Edits to a minibinder against a polyketide cyclase/dehydrase

The site on this polyketide cyclase/dehydrase posed a problem of mixed chemistry. Leucines and other nonpolar side chains lay close to arginines, lysines and exposed backbone, so a binder had to cover a greasy surface while accommodating the charged and polar groups around it. The structures and binding changes described here were predicted by a computational model, and none was observed experimentally.

Target sequence: MILEESTEVEASPREVYHFFETMAENYERWHPDHIEFRWVDADGLVSGGEAYFEERIAGKLQRKTVRFTNVDPDRYIEFKPTPRLVGLLMPHISFTIDPRPTGCELTQRIEVRTGPIGARLNRREFDAVREHMREEGENLRRILETE

Starting sequence of the 94-residue binder: YLAEVLRALFQALMGNTYRELLAEDDDEEDEEILAAAEEEEDLDEEEREEKDKALILRMFERVYKKMAKRNGAPVSPALIKKDKKIAYEFFFGN

Computed backbone of the complex, before any changes:
């Protein structure tokens, strides 16, 4: 199952990527349900690096450490949860930044390993995650376009 | 009932809160499952995936029994076996 939301942003790929590079300063203002973000490693947003984040989605607390598996500056960030069983269910989470004539397009993508029965029984929860992702995209656009 | 168990486990896995879910009773089997989930092994990717799927199904059985006991519902080995097949399709079915 793929959860995917795209947002057009009137900001350069560099500006969008920098927002993620400084996430320790941006996380709480990015979304009202974001609680805490910290770099686990001093090197920050690099392949093999780790970060911790905490947020609420649909009233439910989410606490994860992730490892960045593929980082291409200004273009692509991929990561997965470090707990093994959580990572099995979410093997690929990514942000893709595609250049556009007016700025860029940010695509947020979460791959969730579940069958059609799981997708149906958790439809409400997945819809809440999609709404959360849309809100994140809209807030990032607003922040970058007004600054 | 079965839907409730599946959603509770799924949400606990997705939210990384399954340790709290299993550790409530201080049960030796739950501790074994949690230790196995954190065990570092020199397995190829396919073998590790199959081991991890089996661990999730063991967690399902534990949560199934805990919720049934909490609700005062009877549990039989045959019912668990049947519902464990459905749990496999829920998590890993196509």
């Amino acid at each position: 199952m793929i959860l995917e939301e795209s947002t057009e942003v009137e900001a350069s790929p560099r500006e969008v990527y920098h927002f993620f590079e400084t996430m320790a300063e941006n996380y709480e203002r990015w979304h009202p349900d974001h609680i805490e973000f910290r770099w686990v490693d001093a090197d920050g947003l690099v392949s093999g690096g780790e970060a911790y984040f905490e947020e609420r989605i649909a009233g439910k607390l989410q606490r994860k450490t992730v490892r960045f598996t593929n980082v291409d500056p200004d273009r692509y960030i991929e990561f997965k949860p470090t707990p093994r069983l959580v990572g099995l269910l979410m093997p690929h989470i990514s942000f893709t930044i595609d250049p556009r004539p007016t700025g860029c397009e940010l695509t947020q993508r979460i791959e969730v390993r579940t069958g059609p029965i799981g997708a149906r029984l958790n439809r409400r929860e997945f819809d809440a995650v999609r709404e959360h992702m849309r809100e994140e995209g809209e807030n990032l656009r607003r922040i970058l376009e007004t600054e | 009932y079965l839907a409730e168990v599946l959603r509770a486990l799924f949400q606990a896995l997705m939210g990384n809160t399954y340790r709290e879910l299993l550790a409530e009773d201080d049960d030796e089997e739950d501790e074994e499952i949690l230790a196995a989930a954190e065990e570092e092994e020199d397995l190829d990717e396919e073998e590790r995936e199959e081991k991890d799927k089996a661990l999730i199904l063991r967690m399902f059985e534990r949560v199934y029994k805990k919720m049934a006991k909490r609700n005062g519902a009877p549990v039989s080995p045959a019912l668990i076996k049947k519902d464990k097949k459905i749990a496999y399709e829920f998590f890993f079915g196509n």

In the starting model, the binder's first helix ran past target L89, M90, V112, L121 and F126. Its third and fourth helices met target R84 and L85, and its fifth reached the stretch from target T114 to L121. Each mutant was built on the running best and compared with it, and edits are named by binder position.

The mutant D52F/F90Y ranked lower than the starting design. Binder D52, in the fourth helix, had formed a salt bridge with target R84 and rested against L85. Binder F90, in the fifth, had contacted target I117, G118 and L121 while its backbone bonded to T114 and G115. The model could not place the mutant with confidence, so its contacts were unknown and neither edit could be singled out.

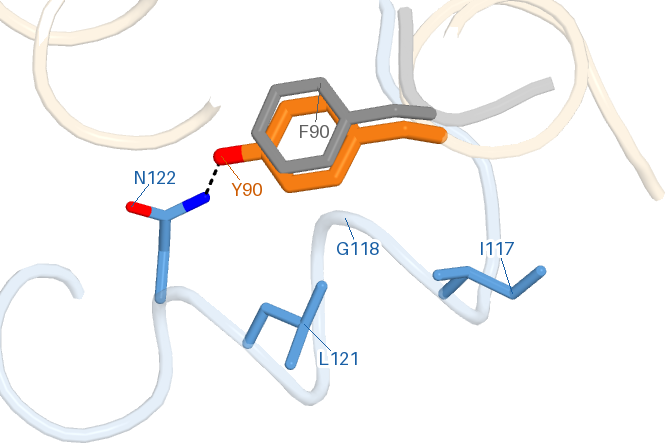
The F90Y edit near target I117, G118, L121 and N122, with the old side chain in gray, the new one in orange and target residues in blue. Dashes in these pictures mark polar contacts in a single prediction; the text goes by what most predictions agree on, which may be fewer bonds.

D52W, made alone, also ranked lower. Again no reliable bound arrangement emerged. Tryptophan could not replace the aspartate's charge pairing with target R84, and its large ring may have been hard to fit beside L85. One aromatic substitution at this position was thus enough to unsettle the predicted complex.

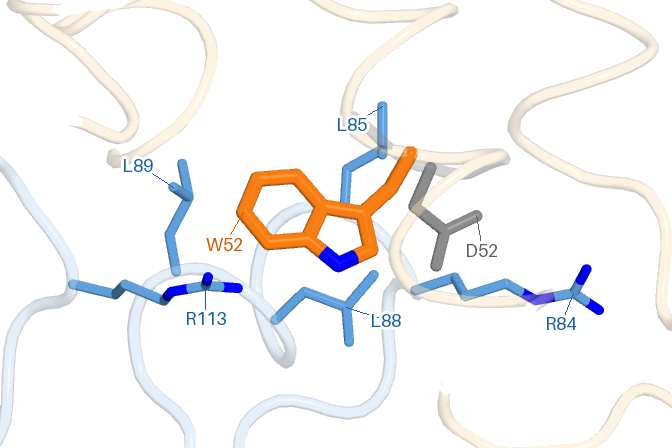
The D52W edit with target R84, L85, L88, L89 and R113.

M14L/R48Q was more likely to bind, by the model, and became the running best. In the first helix, leucine kept the methionine's contacts with target L89, M90 and V112 and its backbone hydrogen bond to K64. In the fourth, glutamine still lay against target R84, but without the positive charge that binder R48 had held close to it. Binder Q11 also switched its hydrogen bond from target E125 to N122. Relief of repulsion was a plausible explanation, although the two edits were not tested separately.

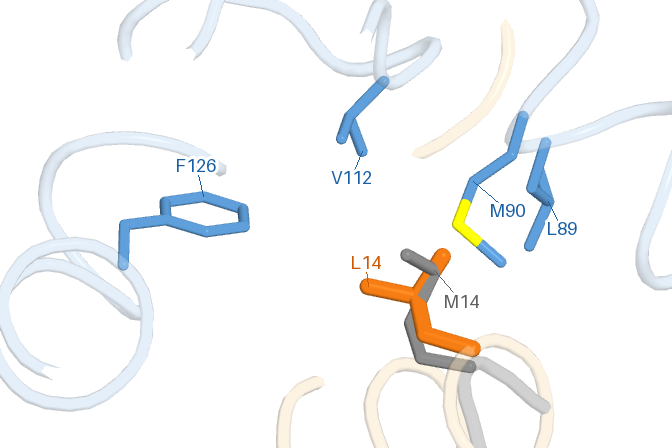
The M14L edit among target L89, M90, V112 and F126.

Y18N ranked below this new running best. The tyrosine, in the binder's second helix, had only grazed target V86, and asparagine made no lasting contact. Binder N16 gained a contact with target P83, while binder L14 lost one with V112. The ring may have helped to support the neighboring interface despite touching so little of the target itself.

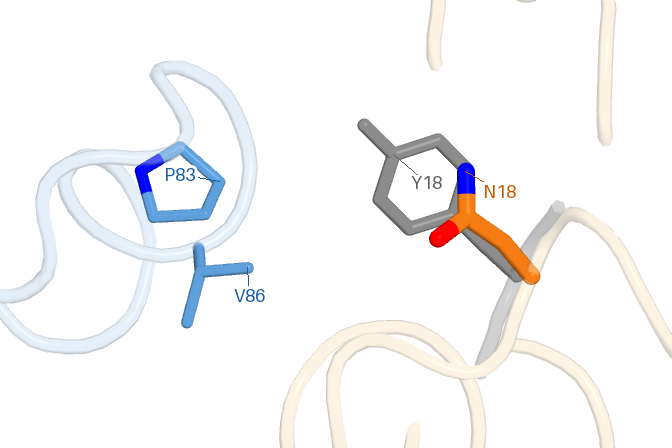
The Y18N edit near target P83 and V86.

With D52A, the design was less likely to bind, by the model. Alanine only brushed target R84, L85 and L88, and the salt bridge was gone. Binder Q48 lost contact with target R84, binder F91 lost contact with L89, and the positive binder K51 came close to R84. Since a small replacement and a bulky one had both fared poorly, the missing carboxylate was a better common explanation than crowding alone.

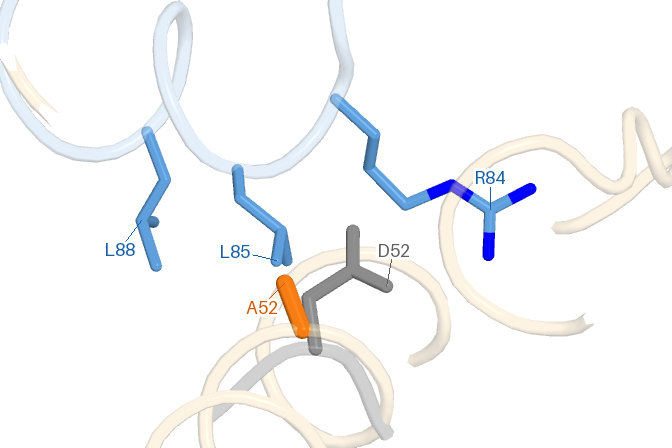
The D52A edit beside target R84, L85 and L88.

The pair G15H/E38Y ranked lower. Binder G15, at the end of the first helix, had lightly touched the target strand from L61 to K64. Histidine lay against target Q62 and formed hydrogen bonds to Q62 and E125. In the third helix, Y38 made only marginal contact with target R84, as the glutamate had. Losing a negative charge near that arginine or losing glycine's flexibility might have been costly, but the contacts did not explain the result.

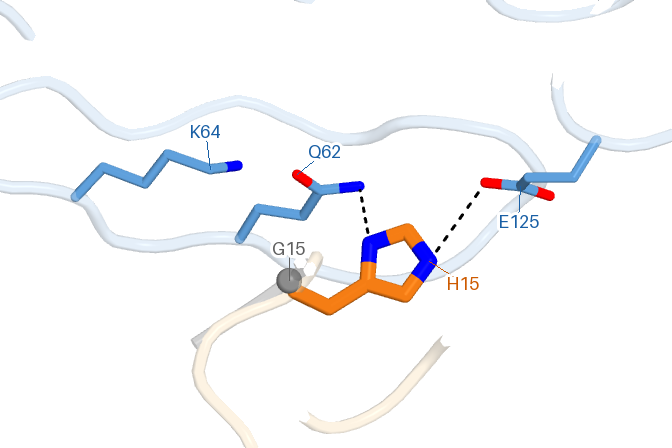
The G15H edit with target Q62, K64 and E125.

F10R ranked higher and was carried forward. The phenylalanine, in the first helix, had lain among target L89, V112, T114, N122 and F126. Arginine stayed against N122 and F126 and added hydrogen bonds to T114, N122 and the backbone of G118. Its long chain could apparently cover some nonpolar surface while its tip reached polar partners. Elsewhere, binder G15 gained a backbone hydrogen bond with target R63 and binder E20 a salt bridge to it. Binder Q11 traded target N122 and E125 for K60, and binder A3 left L121, so the benefit may have involved a shift of the whole helix.

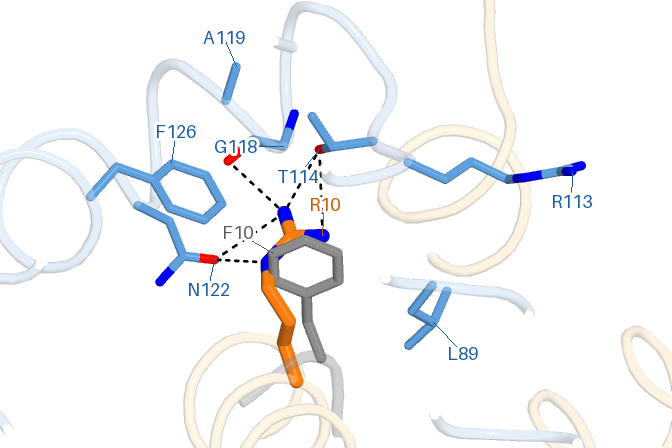
The F10R edit among target L89, R113, T114, G118, A119, N122 and F126.

The model rated R7E/R19P less likely to bind. Binder R7, in the first helix, had rested against target N122, whereas glutamate placed a negative charge near target E125. In the second helix, proline lost the arginine's faint contact with target P83. Binder Q11 regained a hydrogen bond to target E125. Charge repulsion and proline's tendency to disturb helices were both reasonable causes of the decline, and this mutant could not distinguish them.

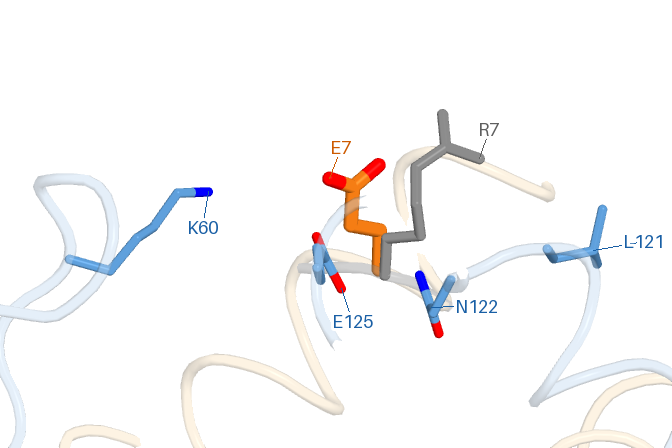
The R7E edit near target K60, L121, N122 and E125.

F90Y on its own ranked lower. Tyrosine preserved the backbone bonds to target T114 and G115 and the contacts with G118 and L121, and added a hydrogen bond to N122. However, binder R10 lost its hydrogen bonds to target N122 and G118, gaining one to the backbone of R113. The new hydroxyl may have competed with the arginine for the same polar patch.

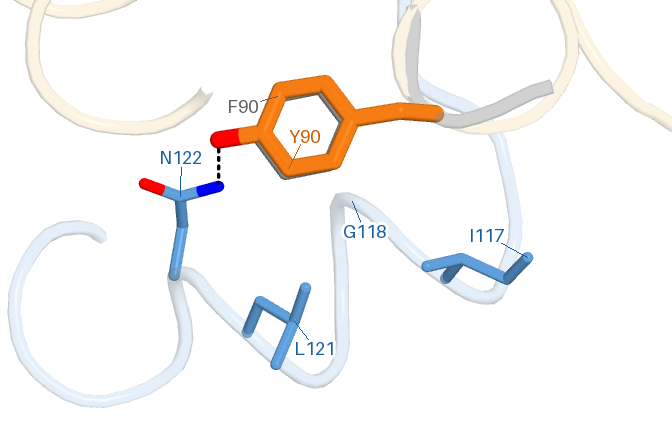
The F90Y edit with target I117, G118, L121 and N122.

Y1M/F90Y ranked higher, and both edits entered the running best. Neither tyrosine nor methionine at the binder's N terminus made steady contact with the target. Binder Y90 again bonded to target N122, and binder R10 again lost its bond to G118, although this time it did not give up N122. Binder F92 lost a contact with target L89. Only Y1M separated this mutant from the previous one, so it made the difference in this background, but its contacts gave no reason why.

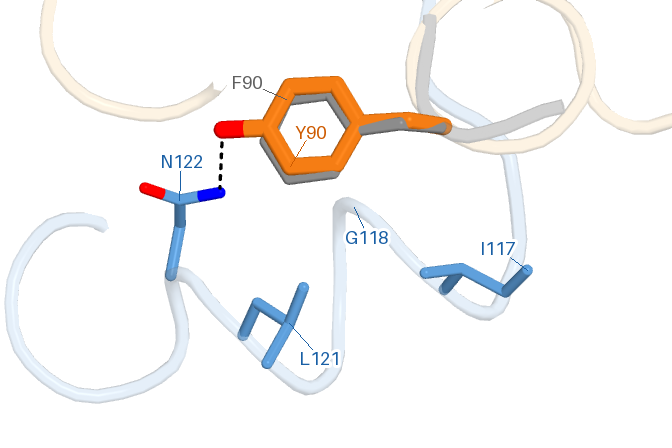
The F90Y edit, made together with Y1M, near target I117, G118, L121 and N122.

R19K/A37I was less likely to bind, by the model. Lysine lost the light touch of binder R19 on target P83. In the third helix, isoleucine kept the alanine's backbone hydrogen bond to target R84 and its contact with L85, but binder M59 no longer reached L85. The larger, branched side chain may have displaced a neighbor from that leucine, though a contribution from R19K could not be excluded.

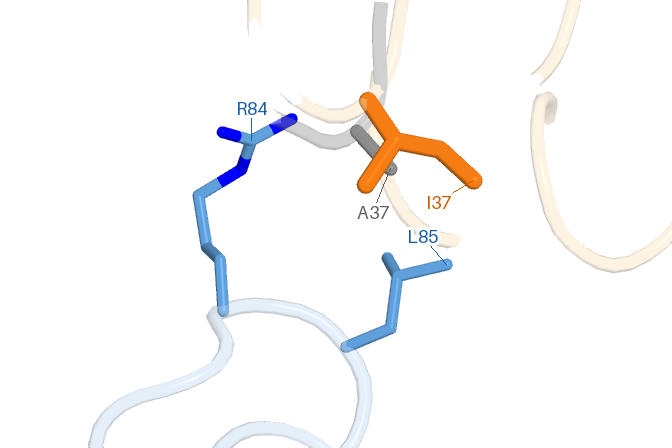
The A37I edit beside target R84 and L85.

S76T ranked higher and was kept. The position lay in a binder loop, where neither serine nor threonine had any persistent contact with the target. The added methyl group might have influenced the loop's shape, but nothing at the interface accounted for the gain.

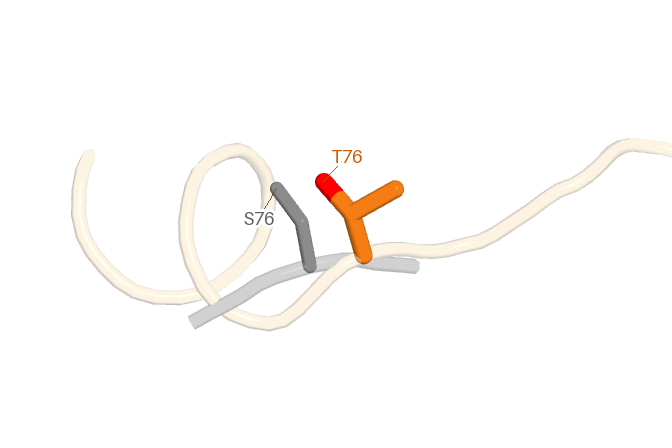
The S76T edit, with no target residue close enough to be drawn.

A lower ranking followed E49V. Binder E49, in the fourth helix, had lain against target L88 and formed a salt bridge with R113. Valine retained only the leucine contact. Binder R10 also lost its hydrogen bonds to target T114 and the R113 backbone, while gaining contact with N122. The glutamate may therefore have helped to hold this target loop where R10 could bond to it.

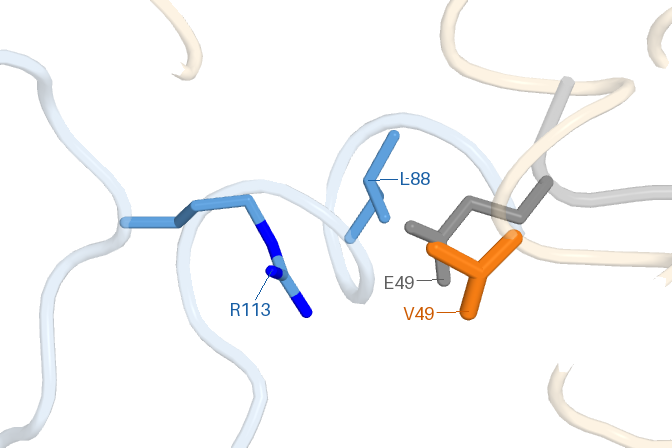
The E49V edit with target L88 and R113.

E39D/E49K ranked far lower. Aspartate, in the loop after the binder's third helix, kept the backbone hydrogen bond to target R84. Lysine at position 49 lost the salt bridge to target R113 and scarcely reached L88, and binder F92 lost contact with both residues. Reversing the charge beside an arginine would be expected to cost more than removing it, which fitted the comparison with E49V, although E39D was not tested alone.

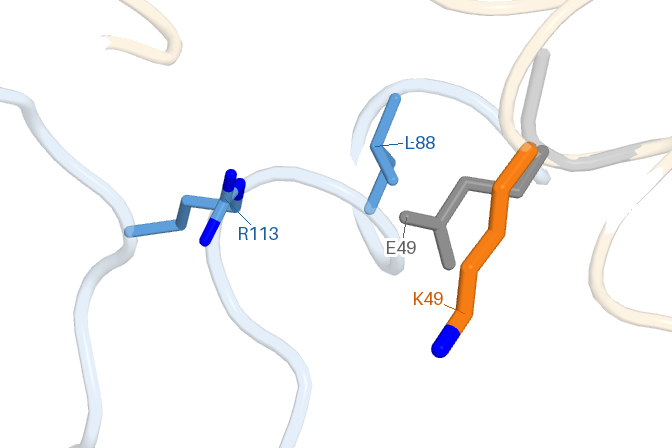
The E49K edit with target L88 and R113.

The reversion R10F was less likely to bind, by the model. Phenylalanine recovered its contacts with target L89, V112 and N122 and still touched T114 and F126, but could not make the arginine's hydrogen bonds to T114 and the R113 backbone. The backbone bond between binder G15 and target R63 disappeared as well. Arginine was thus preferred in two backgrounds, which suggested that polar bonding here outweighed broader nonpolar contact.

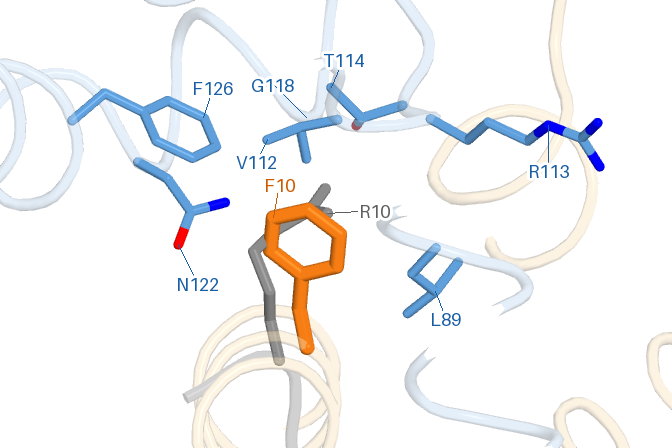
The R10F edit among target L89, V112, R113, T114, G118, N122 and F126.

The best design overall carried Y1M/F10R/M14L/R48Q/S76T/F90Y. It ranked far higher than the starting design, and its interface was predicted with confidence.

Final binder sequence: MLAEVLRALRQALLGNTYRELLAEDDDEEDEEILAAAEEEEDLDEEEQEEKDKALILRMFERVYKKMAKRNGAPVTPALIKKDKKIAYEYFFGN

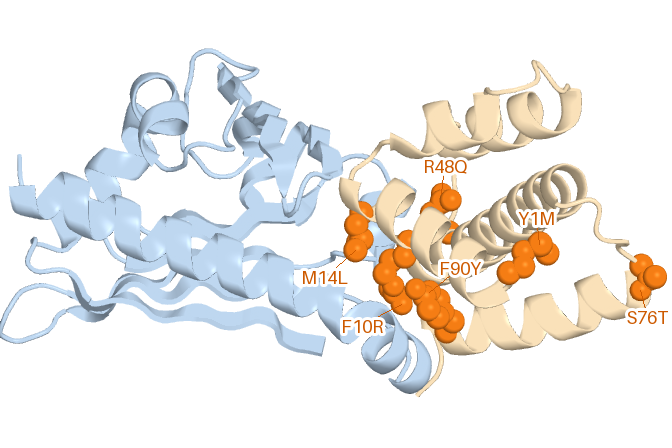
The whole final complex, with the target in pale blue, the binder in pale orange and the side chains that differ from the start as orange spheres.

Taken together, the predictions favored a nonpolar center bordered by matched charges. Binder L13, L14, L55, I56, M59, F91 and F92 covered target L85, L88, L89 and M90. Acidic side chains at binder 52 and 49 paired with target R84 and R113, supported by the bridge from binder E20 to target R63 and by backbone bonds from binder 36, 37 and 39 to R84. Position 10 favored arginine, which reached the target's R113–T114 loop. Position 90 held an aromatic ring against target G118 and L121, with tyrosine favored only alongside Y1M. On the weaker evidence of paired edits, the model preferred a neutral residue at binder 48, leucine at 14 and small residues at 15 and 37. The predictions argued most clearly against removing either acid at 49 or 52 or trading binder Y18 for asparagine, and more tentatively against a positive charge at 49 or a negative one at 7.